Designing a minibinder against a DUF7352 domain

A site that mixes oily side chains with charged ones poses a double problem: a binder has to bury nonpolar surface without stripping water from charges that then find no partner. The strands and loops of this target, a DUF7352 domain-containing protein from Bacteroidota, presented such a mixture to the second helix of an 80-residue minibinder. None of these binders was made or tested; all structures and binding effects were computed.

Target sequence: MKAIYKYQLPIQETHILELPEGYEIIRVEAIDGLFFLWAIVNTNENHPKTKCYLEFYKTGQPFKSEDLESLSFLGTCKLFIGQELCLYVFENFKPLWT

Starting binder: NEEKEELEEELESLEILLESLEELLEEAEEAAEEEDTEEISKAITYIQGLIMLIRLEIKEVEEEIEEVEEEEEEEEEQNQ

A model of the two together, with the target as the first chain:
């Protein structure tokens, strides 16, 4: 059976998550300064998990690699620090090893 | 290498600031658990945003240091 699960993310620019294999990320958002991710997942507790790699960038920040083919845009997380700080969230399908 | 030393000093300053912000956040979160006020909630969200900004700056400086180190390695290989 599949369902939408909500995951809270730490306040950091890179993440390695363990999600049920076959996950589909459908939303990312900052709410009250906290990062959240929603994914459609297999809810069977014995379903295998796999690693999901996320990278956050601000406007004007150079990408670490010029190879952007491995990145998939997931959306934005907006923070307020006296002005808006918009963060762009990507999944990386080819972290240093594949 | 003067450029690398300046970057490493900047990185150390940012890491100290990050540690101070993380401590402040923890104190604010503990205060919010005892008595949640709008003022404390706004402070928490503001500190969280600053932490994220500083972490991104640290990452950028770290990447600049890596670029300098790669350039030094390439120059040494060419001079052998």
């Amino acid at each position: 059976m599949k369902a939408i699960y909500k995951y809270q993310l730490p306040i950091q620019e890179t993440h390695i998550l363990e999600l049920p294999e076959g996950y589909e990320i459908i939303r990312v958002e900052a709410i009250d300064g906290l990062f959240f991710l929603w994914a459609i997942v297999n809810t069977n507790e014995n379903h295998p998990k796999t690693k999901c790699y996320l990278e956050f960038y601000k406007t004007g920040q150079p990408f670490k690699s010029e190879d952007l083919e491995s990145l998939s845009f997931l959306g934005t997380c907006k923070l307020f620090i006296g002005q808006e700080l918009c963060l762009y969230v990507f999944e990386n399908f080819k972290p240093l090893w594949t | 290498n003067e450029e690398k030393e300046e970057l490493e000093e900047e990185l150390e300053s940012l890491e100290i600031l990050l540690e101070s912000l993380e401590e402040l956040l923890e104190e604010a979160e503990e205060a919010a658990e005892e008595e949640d006020t709008e003022e404390i909630s706004k402070a928490i969200t503001y500190i969280q945003g600053l932490i994220m900004l500083i972490r991104l700056e640290i990452k950028e400086v770290e990447e600049e240091i890596e670029e300098v180190e790669e350039e030094e390695e390439e120059e040494e290989e060419q001079n052998q």

Each mutant was built from, and compared with, the working design, meaning the best one so far. Swaps always refer to the binder, and target residues are labelled as such.

1. The first mutant combined I51L, E60D and E63N. I51 had grazed target I11, E60 had grazed target K58 and P62, and E63 had rested against target K64. Predicted target engagement fell sharply. No reliable bound arrangement emerged, so contacts could not explain the loss.

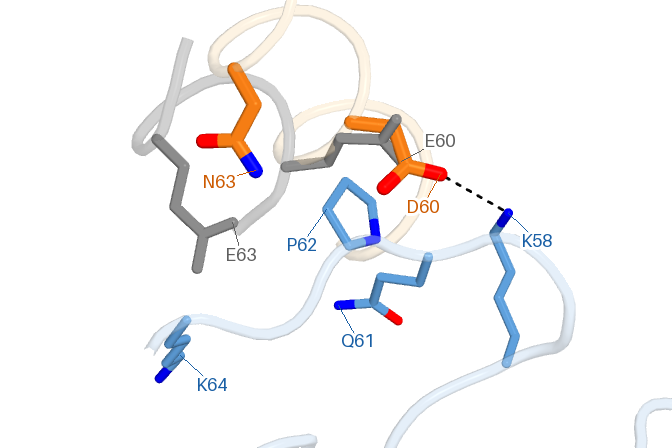
E60D and E63N beside target K58, Q61, P62 and K64, with old side chains gray, new ones orange and target residues blue. The close-ups each come from a single predicted structure, whose polar contacts are dashed; some don't hold up in repeat predictions, and the text doesn't count them.

2. Next came L53I, R55Q and E66Q. L53 had lain against target K58 and L85, while R55 and E66 had formed salt bridges with target E13 and K64, respectively. Following these swaps, the binder was predicted to bind more weakly. Its placement was uncertain, though neutralizing the charged side chains plausibly cost some attraction.

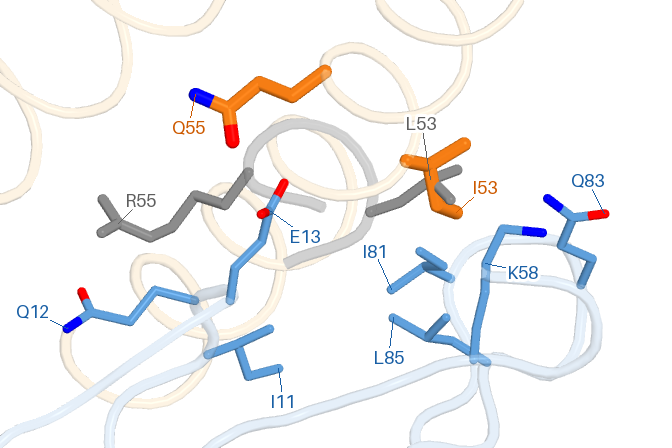
L53I and R55Q near target Q12, E13, K58 and L85.

3. G49P was paired with M52L. G49 had skimmed target L79, I81 and L85, and M52 had nestled among target I11, Q12, E13, F35, F56, L79 and L87. As far as predicted binding went, the pair was very detrimental. The model found no convincing complex. Proline, lacking a backbone amide hydrogen, may have disrupted the helix.

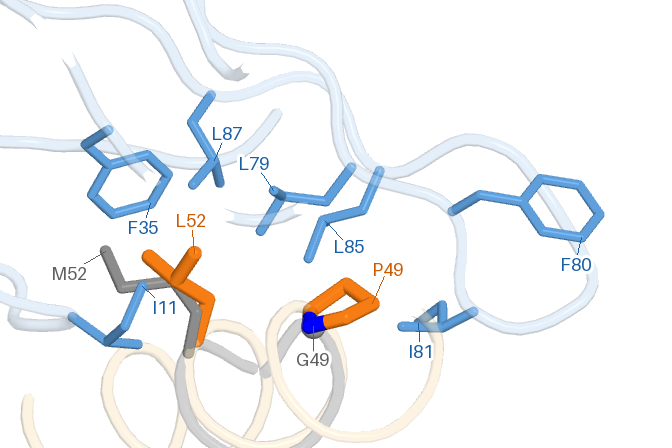
M52L and G49P laid onto the earlier design's pose, near target I11, F35, L79 and I81.

4. Y46H, L53I and E66R changed residues that had met target I81, target K58 and L85, and target K64, respectively. The swaps severely impaired modelled binding. No dependable pose resulted, but arginine in place of glutamate could have repelled the target lysine.

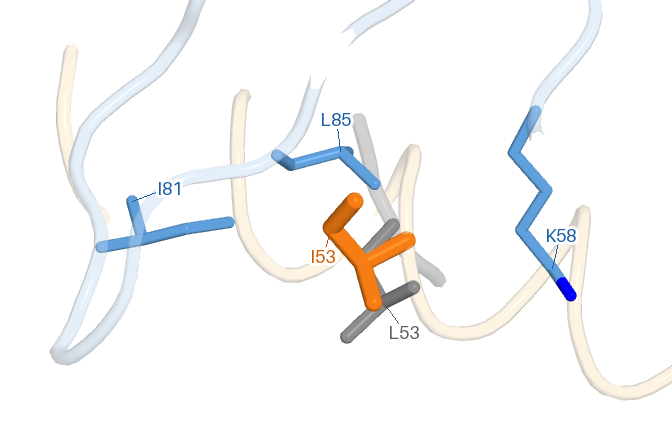
L53I beside target K58, I81 and L85.

5. This mutant carried T45I, K59R and E63F. T45 had touched target D32, K59 had just reached target E13, and E63 had leaned on target K64. The binder was now predicted to bind more readily and became the working design. I45 stayed against target D32, R59 made a salt bridge with target E13, and binder F63 settled on target P62, although R55 lost its packing against target E13. Arginine's reach and an aromatic face on a proline ring may both have helped.

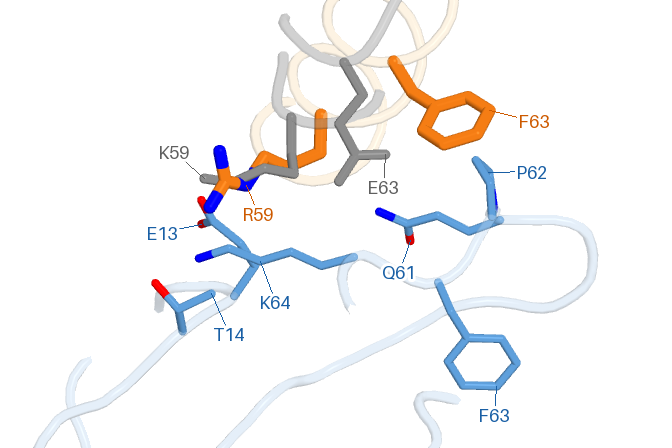
K59R and E63F near target E13, P62 and K64.

6. L53Y, R59V and E60Q followed. L53 had contacted target K58 and L85, while R59 and E60 had paired with the charges of target E13 and K58, respectively. The mutant underperformed the working design in the prediction. Y53 added contact with target I81 and Q60 hydrogen-bonded to target K58, but neither V59 nor R55 formed a salt bridge with target E13. Lost charge pairing may have outweighed the additions.

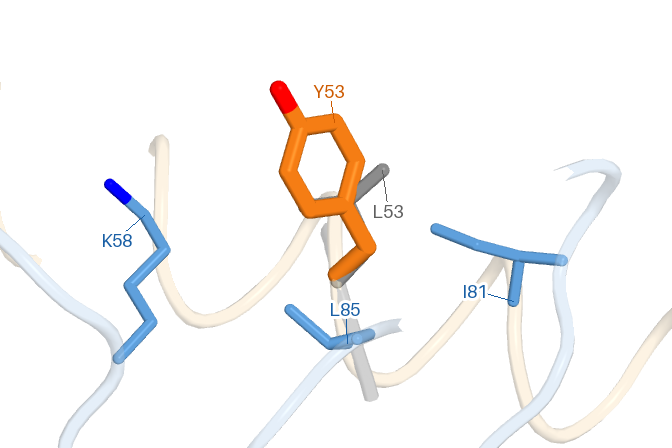
L53Y beside target K58, I81 and L85.

7. The next swaps were I45H, Q48N and R55Y. I45 had touched target D32, Q48 had met target I11, G33 and L34, and R55 had engaged target I11, Q12 and E13. The predicted effect was reduced engagement. H45 and N48 hydrogen-bonded to the target backbone at F80 and G33, respectively, but Y55 could not form a salt bridge, and E57 and E60 lost theirs to target K58. New hydrogen bonds must repay the cost of shedding water, and these perhaps gave little net return.

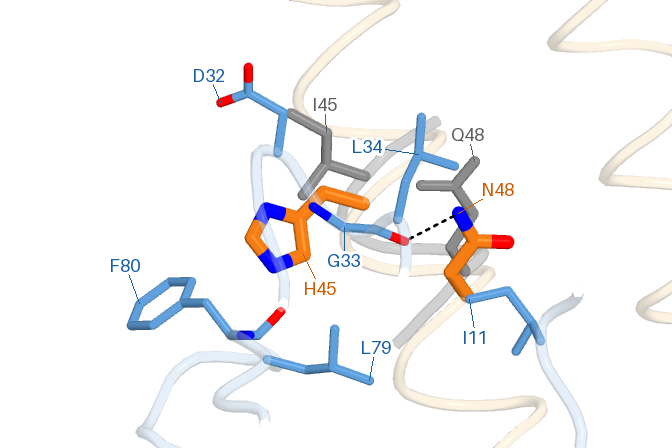
Q48N and I45H near target I11, D32, G33 and F80.

8. M52W and E57D altered the methionine lodged among target I11, F35 and their neighbours, and the glutamate paired with target K58. After these swaps, binding was expected to be much weaker. The binder could not be placed reliably. Tryptophan's rigid rings may have been too bulky for a space that accepted flexible methionine.

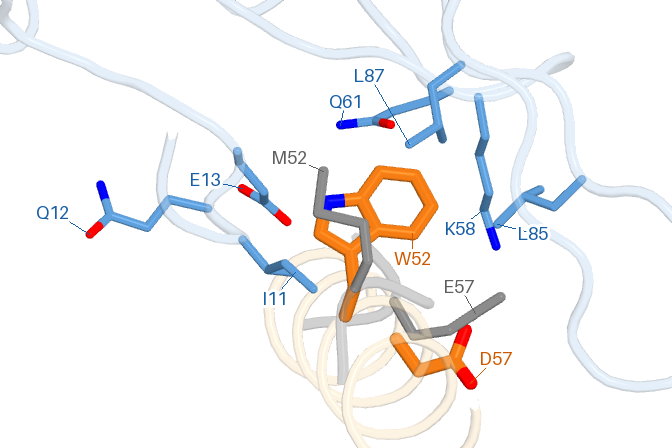
M52W and E57D near target I11, E13, K58 and L87.

9. G49L came with M52V. G49 had scarcely reached target L79, I81 and L85, whereas M52 had made broad contact, including with target F35 and L79. For predicted binding the pair was beneficial, and both swaps were carried forward. L49 lay against target I11, G33, F35, L79 and I81, while V52 kept only target I11, Q12 and E13. I45 shifted from target D32 to I11, G33 and L34. The job of filling the hydrophobic patch had apparently moved one helical turn, which shows why neighbouring swaps are best read together.

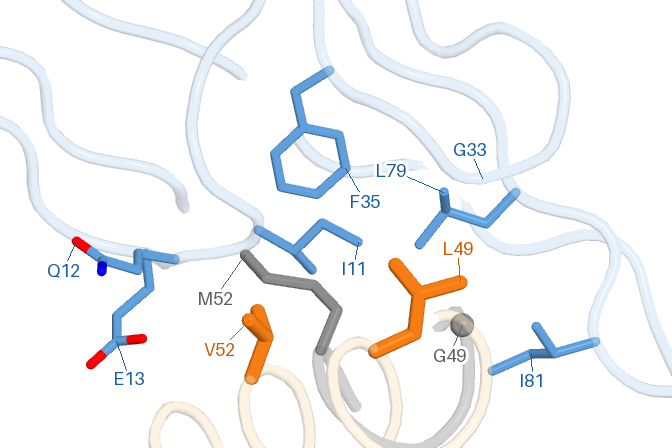
M52V and G49L among target I11, F35, L79 and I81.

10. V52H and R59L replaced the valine beside target I11, Q12 and E13, and an arginine that had formed salt bridges with target E13 and E55 and a hydrogen bond with target T14. They greatly impaired predicted binding. No trustworthy pose remained. Either crowding by a polar ring or removal of the positive charge could have been responsible.

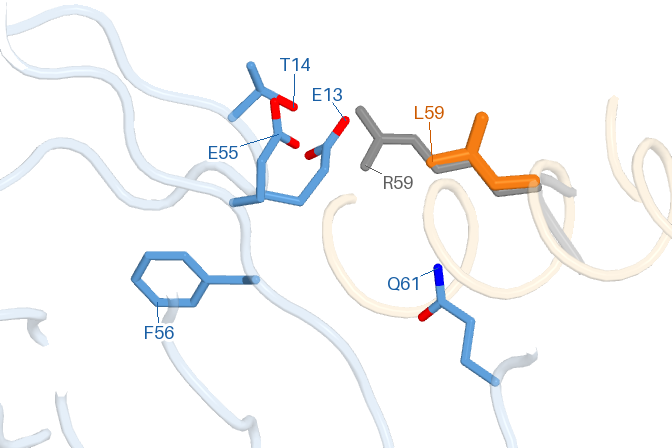
R59L laid onto the earlier design's pose, near target E13, T14 and E55.

11. This mutant introduced L53N, E57D and E64Y. L53 had touched target I81, E57 had paired with target K58, and E64 had lacked a steady partner. The binder was predicted to bind more readily and became the working design. N53 hydrogen-bonded to target K58 while touching target I81 and L85, D57 kept the salt bridge, and Y64 rested on target P62. Y46 and L56 gained hydrogen bonds to target I81 and Q61, respectively, although R55 and E60 lost salt bridges. A polar partner for the lysine and more cover for the proline were plausible gains. The acceptance of D57 here also pointed to tryptophan as the trouble in mutant 8.

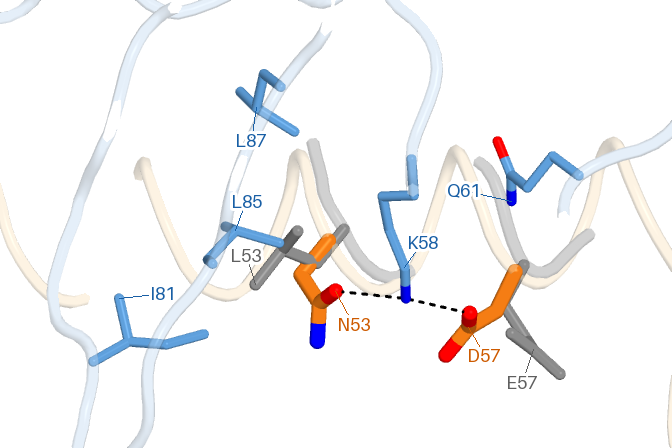
L53N and E57D near target K58, I81 and L85.

12. Y46M, L56G and R59S were tried together. Y46 had touched target I81 and hydrogen-bonded to its backbone, L56 had lain against target E13 and K58, and R59 had engaged target E55, F56 and Y57. Modelled binding fell short of the working design. M46 still met target I81, but G56 and S59 hardly reached the target. The small replacements probably left surface uncovered, and glycine may also have loosened the helix.

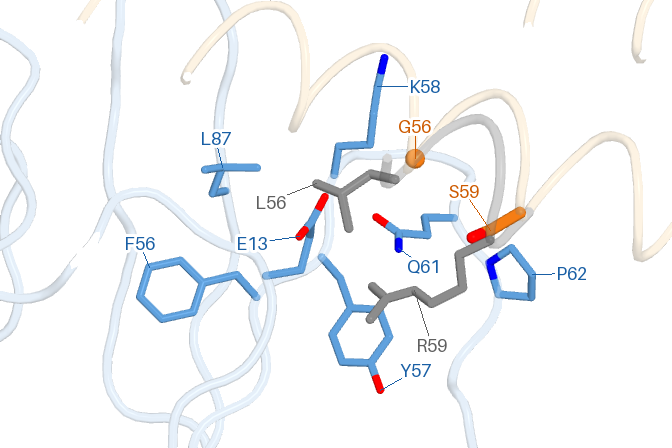
L56G and R59S near target E13, F56, Y57 and K58.

13. Q48W, E60L and F63I came next. Q48 had touched target I11, E60 had met target Q61 and P62, and binder F63 had covered target P62, F63 and K64. Computed engagement was reduced. W48 remained on target I11, L60 and I63 kept only target P62, and R59 lost its hold on target E55, F56 and Y57. Thinner contact along this strand and loop was a likely cause.

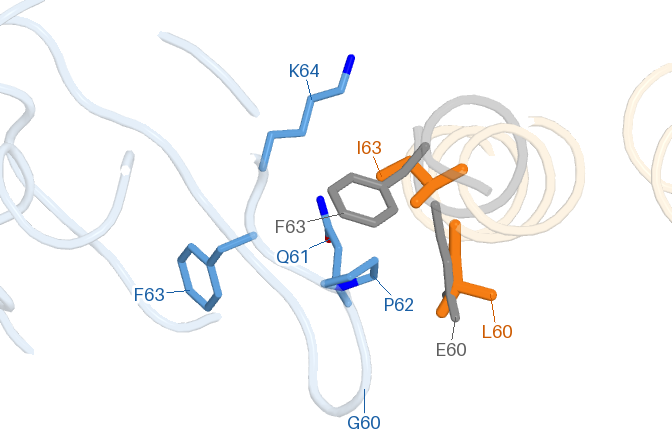
E60L and F63I beside target Q61, P62, F63 and K64.

14. Y46M, Q48Y and L50M changed Y46 and L50, which had flanked target I81, and Q48, which had touched target I11. Following these swaps, the binder was predicted to bind about as strongly as before, and the working design stayed. M46 kept target I81 without the hydrogen bond, Y48 kept target I11, and M50 only brushed target I81. These positions seemed fairly tolerant, unless opposing effects cancelled.

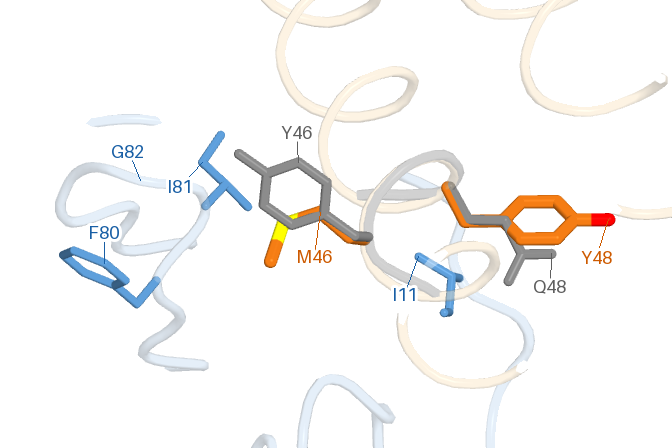
Y46M and Q48Y near target I11, F80 and I81.

15. The swaps here were Y46L, L56K and D57I. Y46 had held target I81, L56 had rested on target E13 and K58, and D57 had paired with that same lysine. For predicted binding, the combination was highly detrimental. The bound geometry was unresolved, but adding a positive charge while removing a negative one beside target K58 was probably unfavorable.

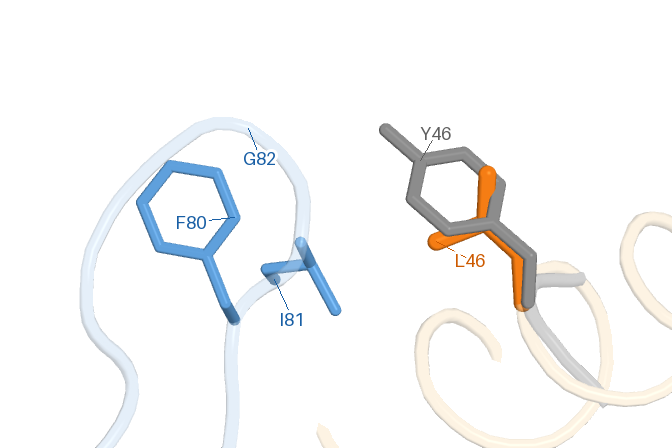
Y46L laid onto the earlier design's pose, beside target F80, I81 and G82.

16. I45F joined E60D and F63L. I45 had fitted against target I11, G33 and L34, while E60 and binder F63 had lined the target loop from Q61 to K64. These swaps badly impaired computed binding. F45 retained only target L34, D60 barely reached the loop, and L63 lost target F63. The ring at 45 may have fitted poorly while the smaller side chains weakened the other end of the interface.

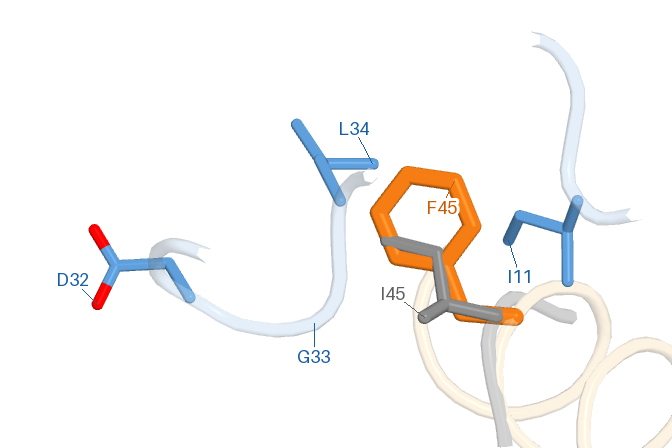
I45F near target I11, D32, G33 and L34.

17. This mutant bore L49P, D57V and R59Y. L49 had filled the patch around target F35 and L79, and D57 and R59 had formed salt bridges with target K58 and E55, respectively. The binder was now expected to bind far less readily. With no credible pose to inspect, a proline-distorted helix and lost charge pairs were only likely explanations.

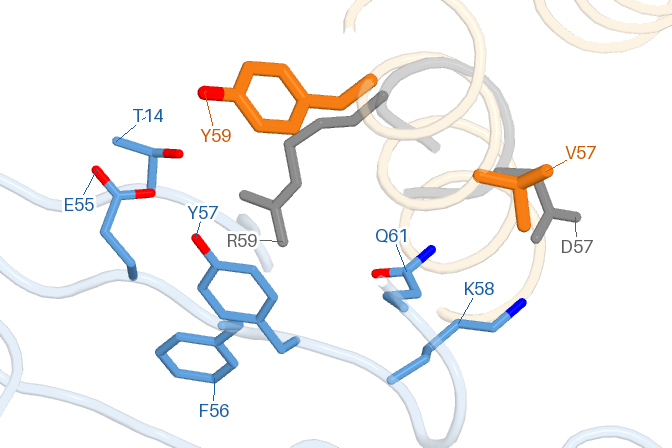
R59Y and D57V laid onto the earlier design's pose, near target E55, Y57 and K58.

18. L49I, L56F and E66Q followed. L49 had contacted target I11, F35, L79 and I81, L56 had lain on target E13 and K58, and E66 had paired with target K64. The mutant was predicted to underperform the working design by a wide margin. Binder F56 spread onto target F56, Y57 and L87, but I49 missed target F35, and the salt bridges to target E55 and K64 disappeared. The larger ring may have won its contacts by displacing its neighbours, and isoleucine's earlier branching may have limited its reach.

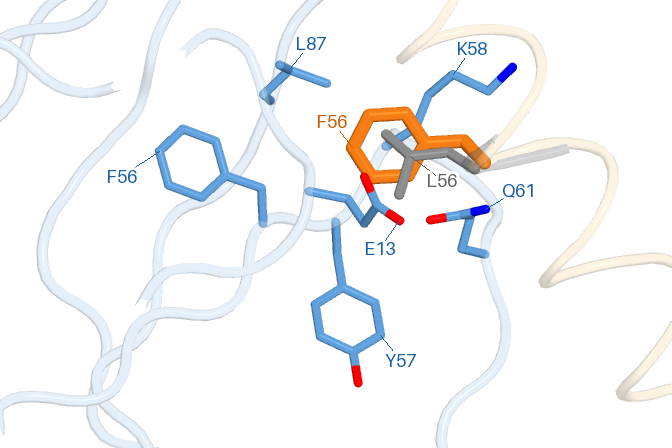
L56F among target E13, F56, Y57, K58 and L87.

19. R59M and E60L replaced the arginine that had engaged target E55, F56 and Y57 and the glutamate beside target Q61 and P62. Predicted engagement dropped relative to the working design. Both new side chains made only glancing contact, and binder F63 and Y64 lost packing on the target loop. The original pair may have helped hold this end of the helix in place.

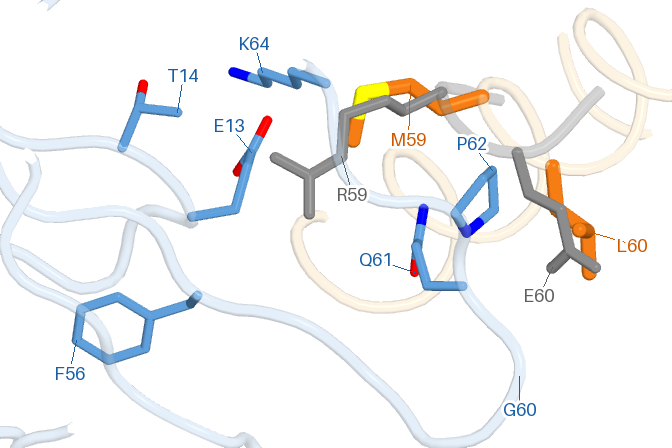
R59M and E60L near target E13, F56, Q61 and P62.

The best design was mutant 11, whose predicted binding was far better than the start's and whose interface was modelled with confidence. It carried T45I, G49L, M52V, L53N, E57D, K59R, E63F and E64Y.

Final binder: NEEKEELEEELESLEILLESLEELLEEAEEAAEEEDTEEISKAIIYIQLLIVNIRLDIREVEFYIEEVEEEEEEEEEQNQ

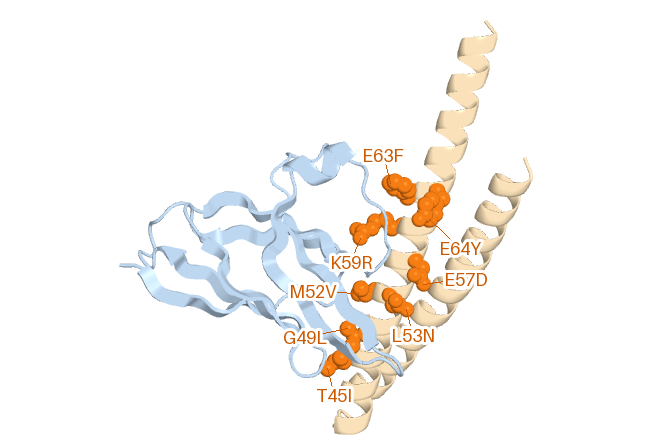
The whole final complex, with the target pale blue, the binder pale orange and side chains that differ from the start as orange spheres.

Because swaps always came in groups, the preferences of single positions remained inferences. At one end of the binder's contact surface, the predictions favored aliphatic side chains of matching shape: isoleucine at 45 against target I11, G33 and L34, leucine at 49 reaching target F35 and L79, and a compact valine beside it at 52. In the middle they favored leucine at 56, asparagine at 53 and an acid at 57 around target K58, with arginine at 59 facing target E55. At the other end they favored aromatic rings at 63 and 64 over target P62, glutamate at 60 along the same loop, and glutamate at 66 for target K64.

Binder positions 46, 48 and 50 appeared to allow some variety. The predictions argued against proline at 49, rings at 45 or 52, glycine, lysine or phenylalanine at 56, and removing the charges at 57, 59 or 66. Overall, they favored a helix that matched the site in shape and charge over one that simply offered larger side chains.